User: What surface does this nanobody cover on its target, a DUF6483 family protein from Clostridium?

Target: MFEQDYIMRLIKNMITMTLKIFCDIDTKSPCMELLENEQSKNILSELIELIDYGQINEAENKLFKIYESKNKDYLKLALLFYSHLNEKDDDFLEKNNFTRDEIKVGLKDIMSMYGLSNFARVLLQDI

Starting nanobody: QVQLVESGGGLVQPGRSLRLSCAASGYPVSKGPNAWYRQAPGKQRELVASIYPAGSTYYADSVKGRFTISRDNGKNTVYLQMNSLKPEDTAVYYCNVGRGDYWGQGTQVTVSS

Co-folded model of the target and the binder:
């Protein structure tokens, strides 16, 4: 297994387990069906569009700004955001001033907001 | 309205240190990811380091172990401590608060013998 495939799998597994354990979500469903309300679906759709257009850092900043609203879907929203970003290849990320390591950092920061730092550290294998 | 003031740049010899400061107003530096970018002549602006709201940090591979990003929420200021400077670190360094459209004017760092 090549290193980049391995890191992508670590991130994918961490997101999947977090959604299942702490968000009570079956990750086999399409991304938009995992959110409970239309507002959260619209927000995620907007952020995904920004990612796909190459405005990754703007999308991430907006994601962190939404935390202030105390949206009950926020953890799900953030995990789904990074799940979509993790599916981009390294060339796309780097072309847009981003890296796969930043996905890990963003996820650790989100998990820290929820008191889940140790859970994230173990699953992302940060030593 | 967001205003950013970068400072701390200068001319230094290789192996020396500089500390950049970005004093922000109109946006709390604790609320979003903040970053330092740099742009060398003839090159595109590149991300150097980020600090996230809960304190997690990112560093570009070229600066890992040498640069440290930090912030002081009381002074609403983001810092970049740059140690073991190399000629390839020569660039204009820009603060980006909230990783949005708010950019400072930049501060020149020149590393030369």
């Amino acid at each position: 297994m090549f290193e980049q495939d391995y890191i992508m799998r670590l991130i994918k597994n961490m997101i999947t387990m977090t959604l299942k354990i702490f968000c009570d979500i079956d990750t086999k469903s399409p991304c938009m069906e995992l959110l409970e309300n239309e507002q959260s679906k619209n927000i995620l759709s907007e952020l995904i569009e920004l990612i796909d257009y190459g405005q990754i850092n703007e999308a991430e900043n907006k994601l962190f700004k939404i935390y202030e609203s105390k949206n009950k879907d926020y953890l799900k929203l953030a995990l789904l955001f990074y799940s979509h970003l993790n599916e981009k290849d390294d060339d796309f990320l780097e072309k847009n001033n981003f890296t796969r390591d930043e996905i890990k950092v963003g996820l650790k920061d989100i998990m820290s907001m929820y008191g889940l730092s140790n859970f994230a550290r173990v699953l992302l294998q940060d030593i | 309205q967001v205003q950013l003031v970068e400072s701390g740049g200068g001319l230094v010899q290789p192996g020396r240190s500089l500390r950049l400061s970005c004093a922000a107003s109109g946006y709390p530096v604790s609320k979003g990811p903040n970053a330092w970018y740099r742009q060398a002549p003839g090159k595109q602006r590149e991300l150097v380091a980020s600090i996230y709201p809960a304190g997690s940090t990112y560093y570009a591979d070229s600066v890992k172990g040498r640069f440290t990003i930090s912030r002081d929420n009381g002074k609403n200021t983001v810092y970049l401590q740059m140690n073991s400077l190399k000629p390839e670190d020569t660039a204009v360094y820009y603060c980006n608060v909230g990783r949005g459209d708010y950019w400072g004017q930049g501060t020149q760092v020149t590393v030369s013998s």

Advisor: It covers two helical stretches of the target, N57 to E68 and D101 to M113, beside a loop around N97. The surface is largely acidic, with hydrophobic side chains at F64 and V105. Numbering is sequential along each chain, without an antibody scheme. All structures and outcomes here are computed, not measured. Each variant is compared with the template, the best design so far.

User: Is a variant with Y to W at position 27, A to G at 54 and Y to K at 58 predicted to improve on the starting design?

Advisor: No, it is a large step backward, with no reliable pose. In the template, Y27 of CDR1 grazes the target's N61. In CDR2, A54 packs and hydrogen-bonds against the target's D109, while Y58 lies on the target's D101, E102 and V105. Losing that CDR2 packing may matter, but the substitutions cannot be separated.

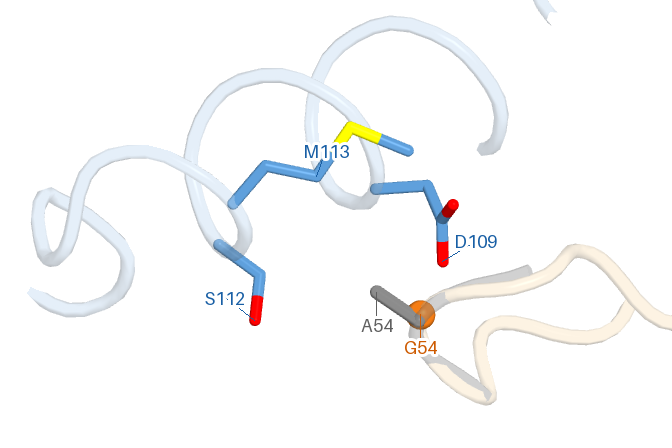
A to G at position 54, overlaid on the template's pose near D109, S112 and M113, with old side chains gray, new ones orange and target residues blue. Here and below, any dashes link polar atoms that lie close in one sampled model; the description keeps to bonds found in a majority of the models.

User: Is predicted binding impaired by A to K at position 54, Y to N at 58 and G to Y at 98?

Advisor: Yes, severely, and the binder's placement becomes uncertain. Lysine might seem suited to the target's D109, but the variant also removes the ring at 58 and adds bulk at CDR3's G98, whose backbone hydrogen-bonds to the target's N61. Any of these could be responsible.

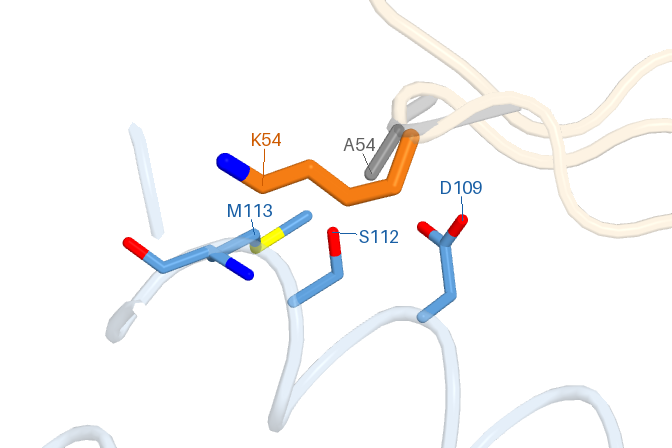
A to K at position 54, overlaid on the template's pose near the target's D109, S112 and M113.

User: Evaluate G to K at position 32, Y to E at 58 and G to A at 98: better, worse or equivalent?

Advisor: Much worse in the prediction, with no dependable pose. Both glycines lie by the target's N61, where side chains may crowd. Glutamate at 58 would face the target's acidic D101 and E102, so repulsion is also plausible.

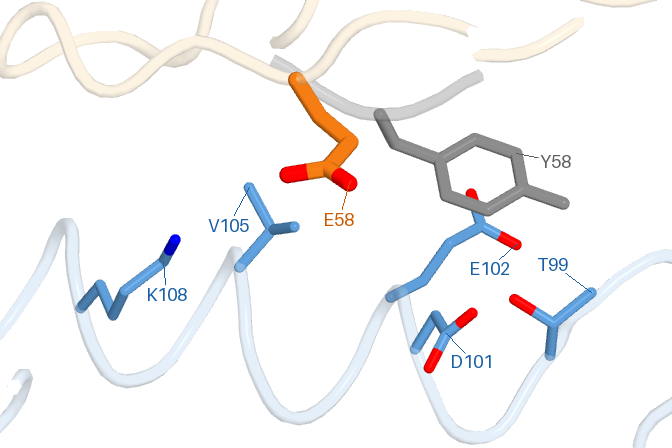
Y to E at position 58, with the target's D101, E102 and V105.

User: Do Y to V at position 52, S to D at 56 and R to L at 99 improve on the template?

Advisor: No, predicted binding falls sharply, and no clear pose emerges. The binder's Y52 hydrogen-bonds to the target's E60 and packs against it and F64, V105, G106 and D109. S56 hydrogen-bonds to the target's D109, which aspartate could repel. R99 forms a salt bridge with the target's E102, which leucine cannot do.

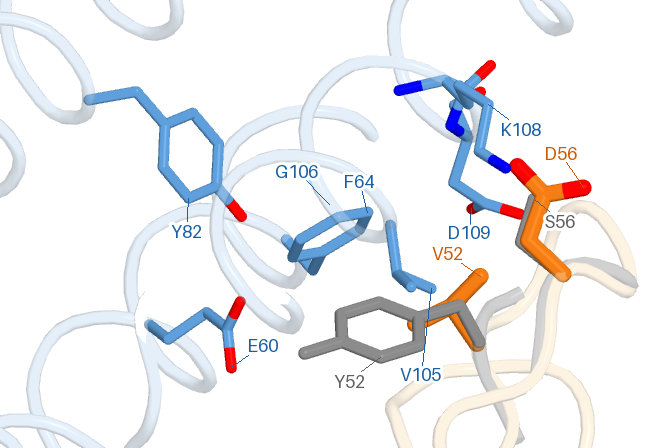
Y to V at position 52 and S to D at 56, overlaid on the template's pose near the target's E60, F64, V105 and D109.

User: Does Y to A at position 52 alone impair binding?

Advisor: Yes, the predicted loss is large, and the binder has no settled position. This isolates Y52. Its ring spans both target helices, a gap that alanine's methyl group presumably cannot fill.

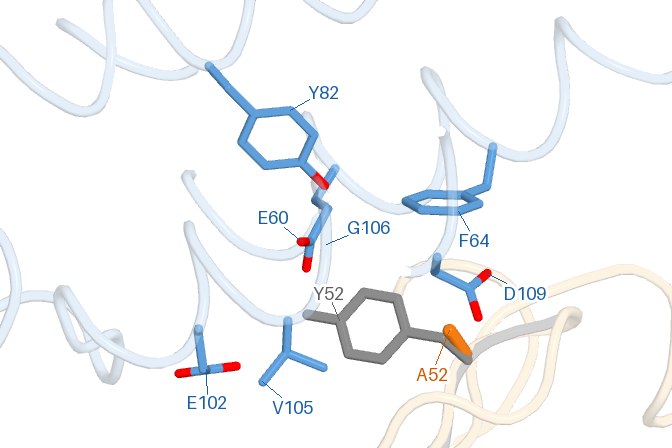
Y to A at position 52, overlaid on the template's pose near the target's E60, F64, V105 and D109.

User: How does P to I at position 33 rate: better, worse or equivalent?

Advisor: Better, by prediction. In CDR1, P33 packs against the target's F64. Isoleucine keeps that contact and also reaches the target's E60, so its branched hydrocarbon may fill the space more fully in this setting. This variant becomes the template.

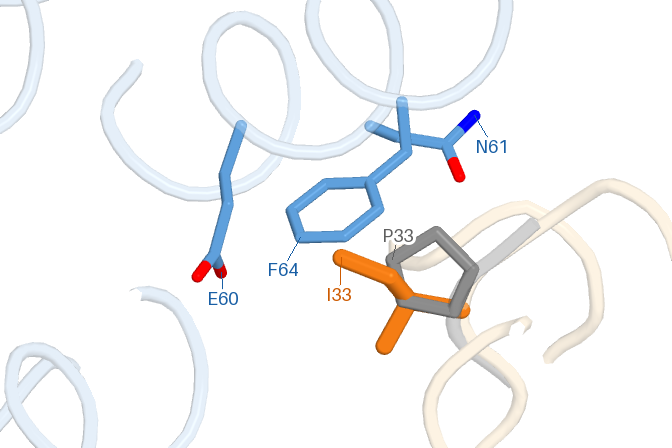
P to I at position 33, with the target's E60, N61 and F64.

User: Are G to P at position 98, G to R at 100 and D to E at 101 an improvement?

Advisor: Yes, a predicted improvement, and all three carry forward into the template. In CDR3, P98 gives up glycine's backbone hydrogen bond to the target's N61. R100 packs against the target's N57 and N97, where glycine has no lasting contact. The binder's E101 keeps aspartate's hydrogen bond to N61 and salt bridge to the target's K65.

The unchanged R99 gains hydrogen bonds to N61 and the N57 backbone, while Y52 stops packing on the target's E60. The loop may be better seated, but no single substitution can take the credit.

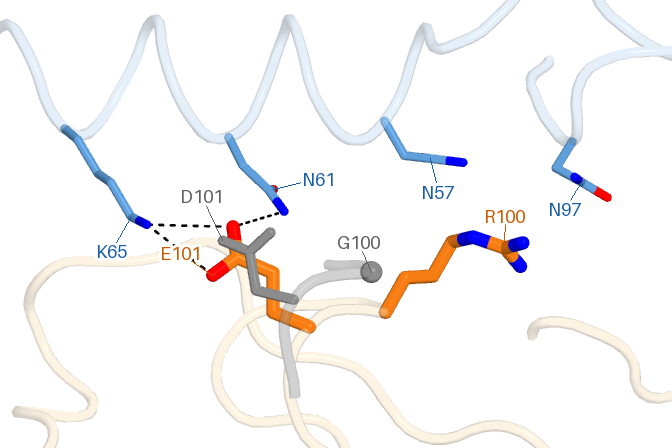
D to E at position 101 and G to R at 100, with the target's N57, N61, K65 and N97.

User: Is binding weakened by R to Y at position 99?

Advisor: Yes, greatly, according to the prediction. The template's R99 hydrogen-bonds to the target's N57 and N61 and forms salt bridges with its E60 and E102. Tyrosine merely brushes N61, and the binder's E101 loses its hydrogen bond there, although Y52 regains packing on E60. This acidic, polar site seems to suit arginine's reach and charge.

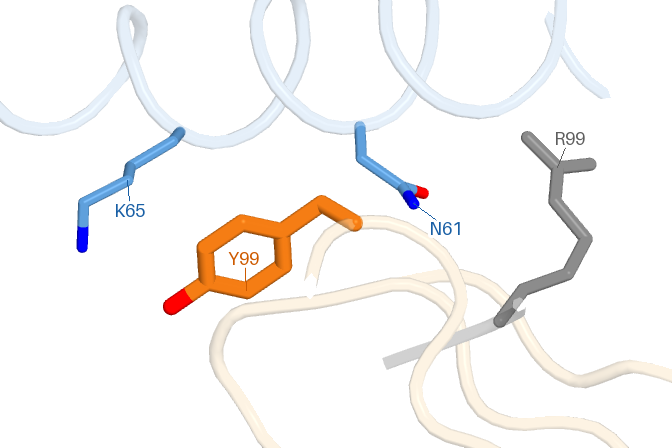
R to Y at position 99, with the template overlaid on the new pose beside the target's N61 and K65.

User: Evaluate K to G at position 31, Y to D at 52 and T to S at 57.

Advisor: A much worse predicted binder, with no trustworthy pose. Glycine removes CDR1's salt bridge from K31 to the target's E68, and aspartate would put a negative charge near the target's F64 and D109. T57 only skims the target's V105. Given the alanine result, losing Y52 could be enough.

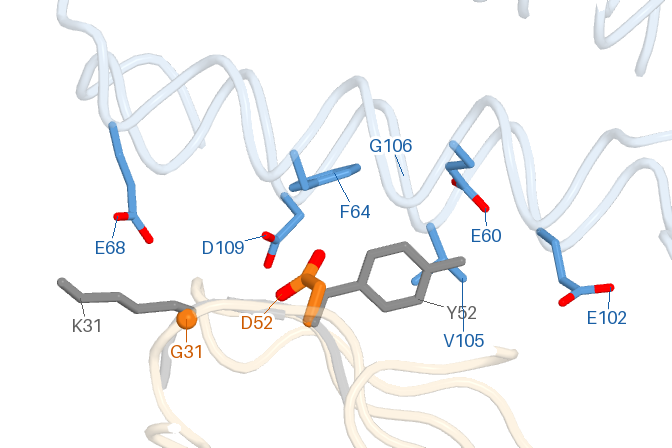
Y to D at position 52 and K to G at 31, overlaid on the template's pose near the target's F64, E68 and D109.

User: Would Y to F at position 52, R to T at 99 and R to D at 100 beat the template?

Advisor: No, the prediction is far poorer and leaves the pose unresolved. Phenylalanine keeps the ring, but threonine cannot reproduce R99's salt bridges, and aspartate shortens the side chain lying on the target's N57 and N97. With both arginines gone, this says little about whether Y52 needs its hydroxyl.

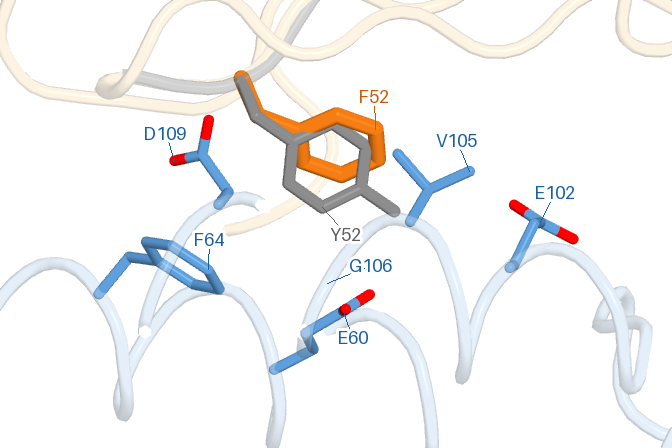
Y to F at position 52, overlaid on the template's pose near the target's F64, V105 and D109.

User: Does binding suffer with I to W at position 33, Y to I at 52 and Y to K at 58?

Advisor: Yes, heavily in the model, which finds no convincing pose. Tryptophan may be too large beside the target's E60 and F64, and both tyrosine rings leave the target's V105. Keeping position 52 hydrophobic is not enough in this combination.

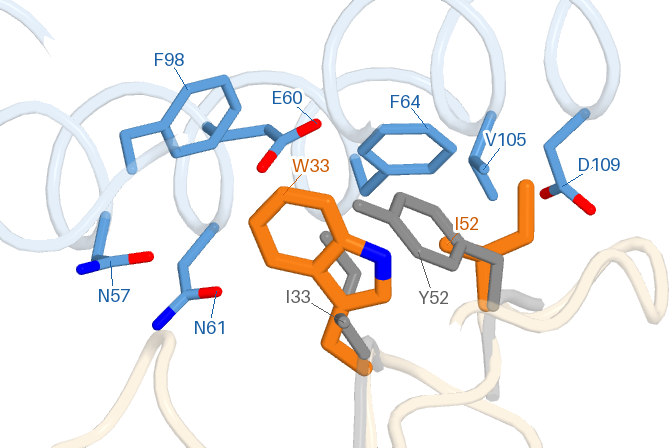
Y to I at position 52 and I to W at 33, overlaid on the template's pose near the target's E60, F64 and V105.

User: Better, worse or equivalent: K to R at position 31, R to D at 99 and R to G at 100?

Advisor: Worse, as modelled. R31 preserves the salt bridge to the target's E68. D99 trades arginine's network for packing and a salt bridge with the target's K65, while G100 makes no steady contact. The binder's E101 loses its hydrogen bond to the target's N61, and Y52 regains packing on the target's E60. The new K65 pairing may partly compensate.

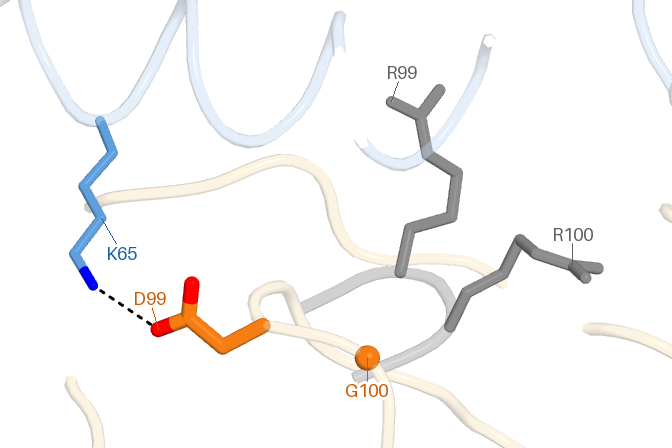
R to D at position 99 and R to G at 100, with the template overlaid on the new pose beside the target's K65.

User: Is I back to P at position 33 an improvement?

Advisor: No, the two are predicted to be roughly equal, so I33 stays. Proline keeps the target's F64 but leaves its E60, which Y52 now packs against. R99 loses its bonds to the target's N57 and E60 but gains one to the N97 backbone, and P98 packs on the target's N61. Isoleucine's earlier advantage apparently depends on the CDR3 sequence.

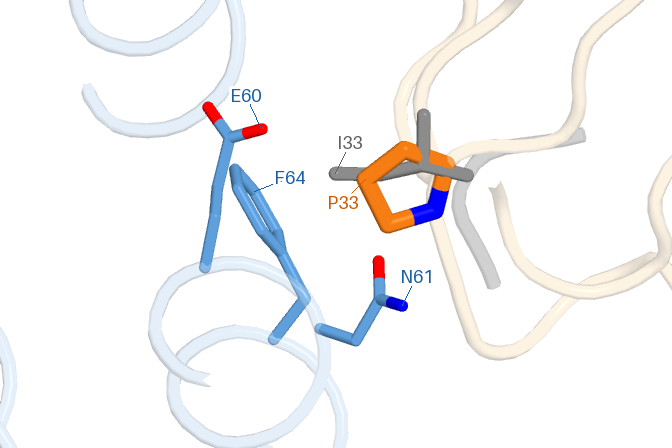
I to P at position 33, with the target's E60, N61 and F64.

User: Is binding impaired by P to T at position 28, I to P at 33 and P to N at 98?

Advisor: Yes, the predicted drop is large. Position 28 makes no steady contact either way, P33 again packs only on the target's F64, and N98 grazes the target's N61. R99 and E101 both lose hydrogen bonds to N61, and R99 loses another to the target's N57 backbone. Since P33 alone is tolerated, the other substitutions or the combination seem responsible, perhaps by loosening the loops.

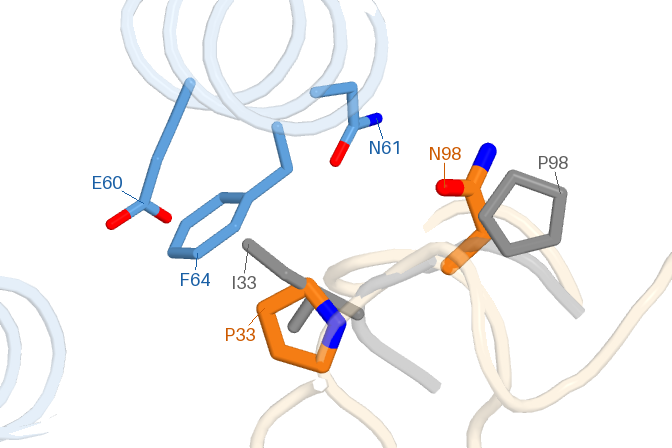
I to P at position 33 and P to N at 98, with the target's E60, N61 and F64.

User: Evaluate K to D at position 31, I to Y at 33 and A to G at 54.

Advisor: Far worse in the prediction, without a credible pose. Aspartate would face the target's E68 with like charge, tyrosine may crowd its F64, and glycine removes a methyl group beside its D109. Their individual effects are unknown.

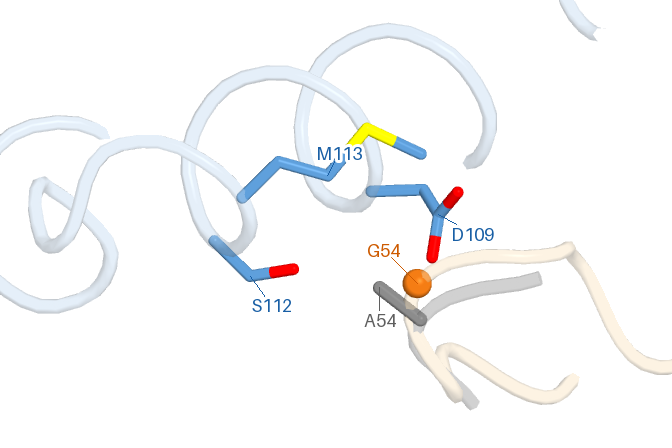
A to G at position 54, with the target's D109, S112 and M113.

User: Do P to L at position 53, R to I at 99 and E to R at 101 improve on the template?

Advisor: No, they are a large predicted setback, and the binder finds no firm placement. Leucine alters P53's fit against the target's F64, isoleucine removes R99's polar network, and arginine at 101 would confront the target's K65 with another positive charge.

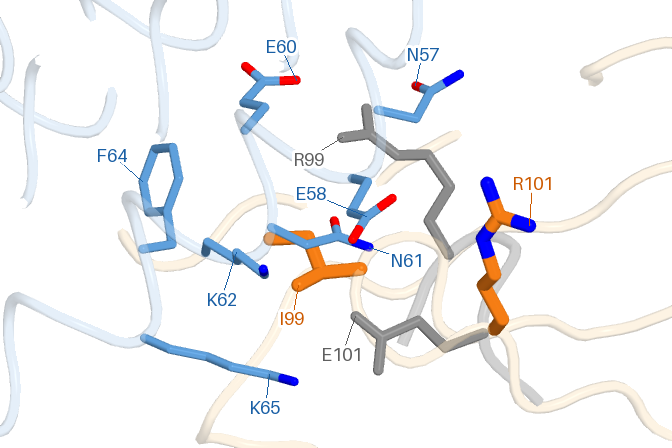
R to I at position 99 and E to R at 101, overlaid on the template's pose near the target's N57, E60, N61 and K65.

User: Does S to N at position 56 impair binding?

Advisor: No, predicted binding is preserved, and the template keeps serine. Asparagine still hydrogen-bonds to the target's D109, though no longer to its backbone. It adds a hydrogen bond to the target's S112 and packing on K108, while Y52 regains the target's E60. These extra contacts bring no clear gain.

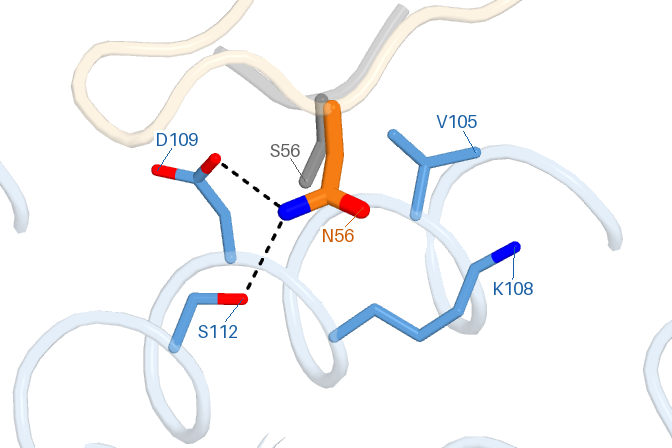
S to N at position 56, with the target's K108, D109 and S112.

User: Which design is best overall, and what does this target want?

Advisor: The best carries P to I at position 33, G to P at 98, G to R at 100 and D to E at 101. It is predicted to bind far better than the start, with a confidently modelled interface.

Its sequence is: QVQLVESGGGLVQPGRSLRLSCAASGYPVSKGINAWYRQAPGKQRELVASIYPAGSTYYADSVKGRFTISRDNGKNTVYLQMNSLKPEDTAVYYCNVPRREYWGQGTQVTVSS

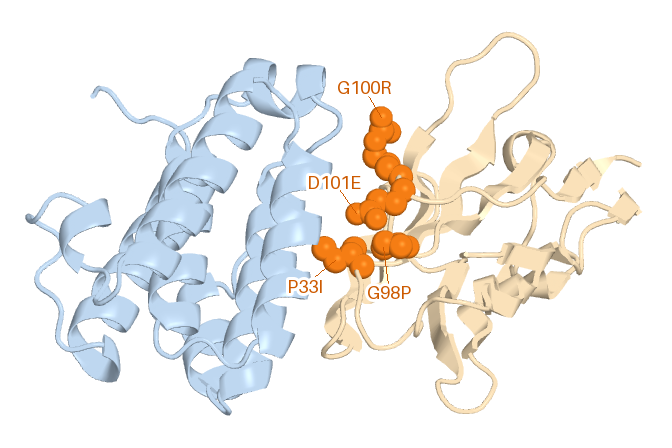
The whole final complex, with the target pale blue, the binder pale orange and side chains that differ from the start as orange spheres.

The predictions most clearly favor the binder's Y52, a ring spanning the target's F64 and V105, and R99, a long cation reaching its N57, E60, N61 and E102. Beside F64, they favor a compact hydrophobic residue at 33, either isoleucine or proline with this CDR3. Against the target's D109, they accept a neutral hydrogen-bond donor at 56, serine or asparagine.

Support is less direct for a positive residue at 31 facing the target's E68, for P53 and A54, and for Y58 over its V105. The binder's P98, R100 and E101 are favored as a set, with the acid at 101 facing the target's K65.

The predictions argue against shrinking Y52 or replacing R99. More tentatively, since these changes come only in combinations, they disfavor bulky rings at 33, loss of the ring at 58, and like charges opposite the target's K65, E68, E102 or D109.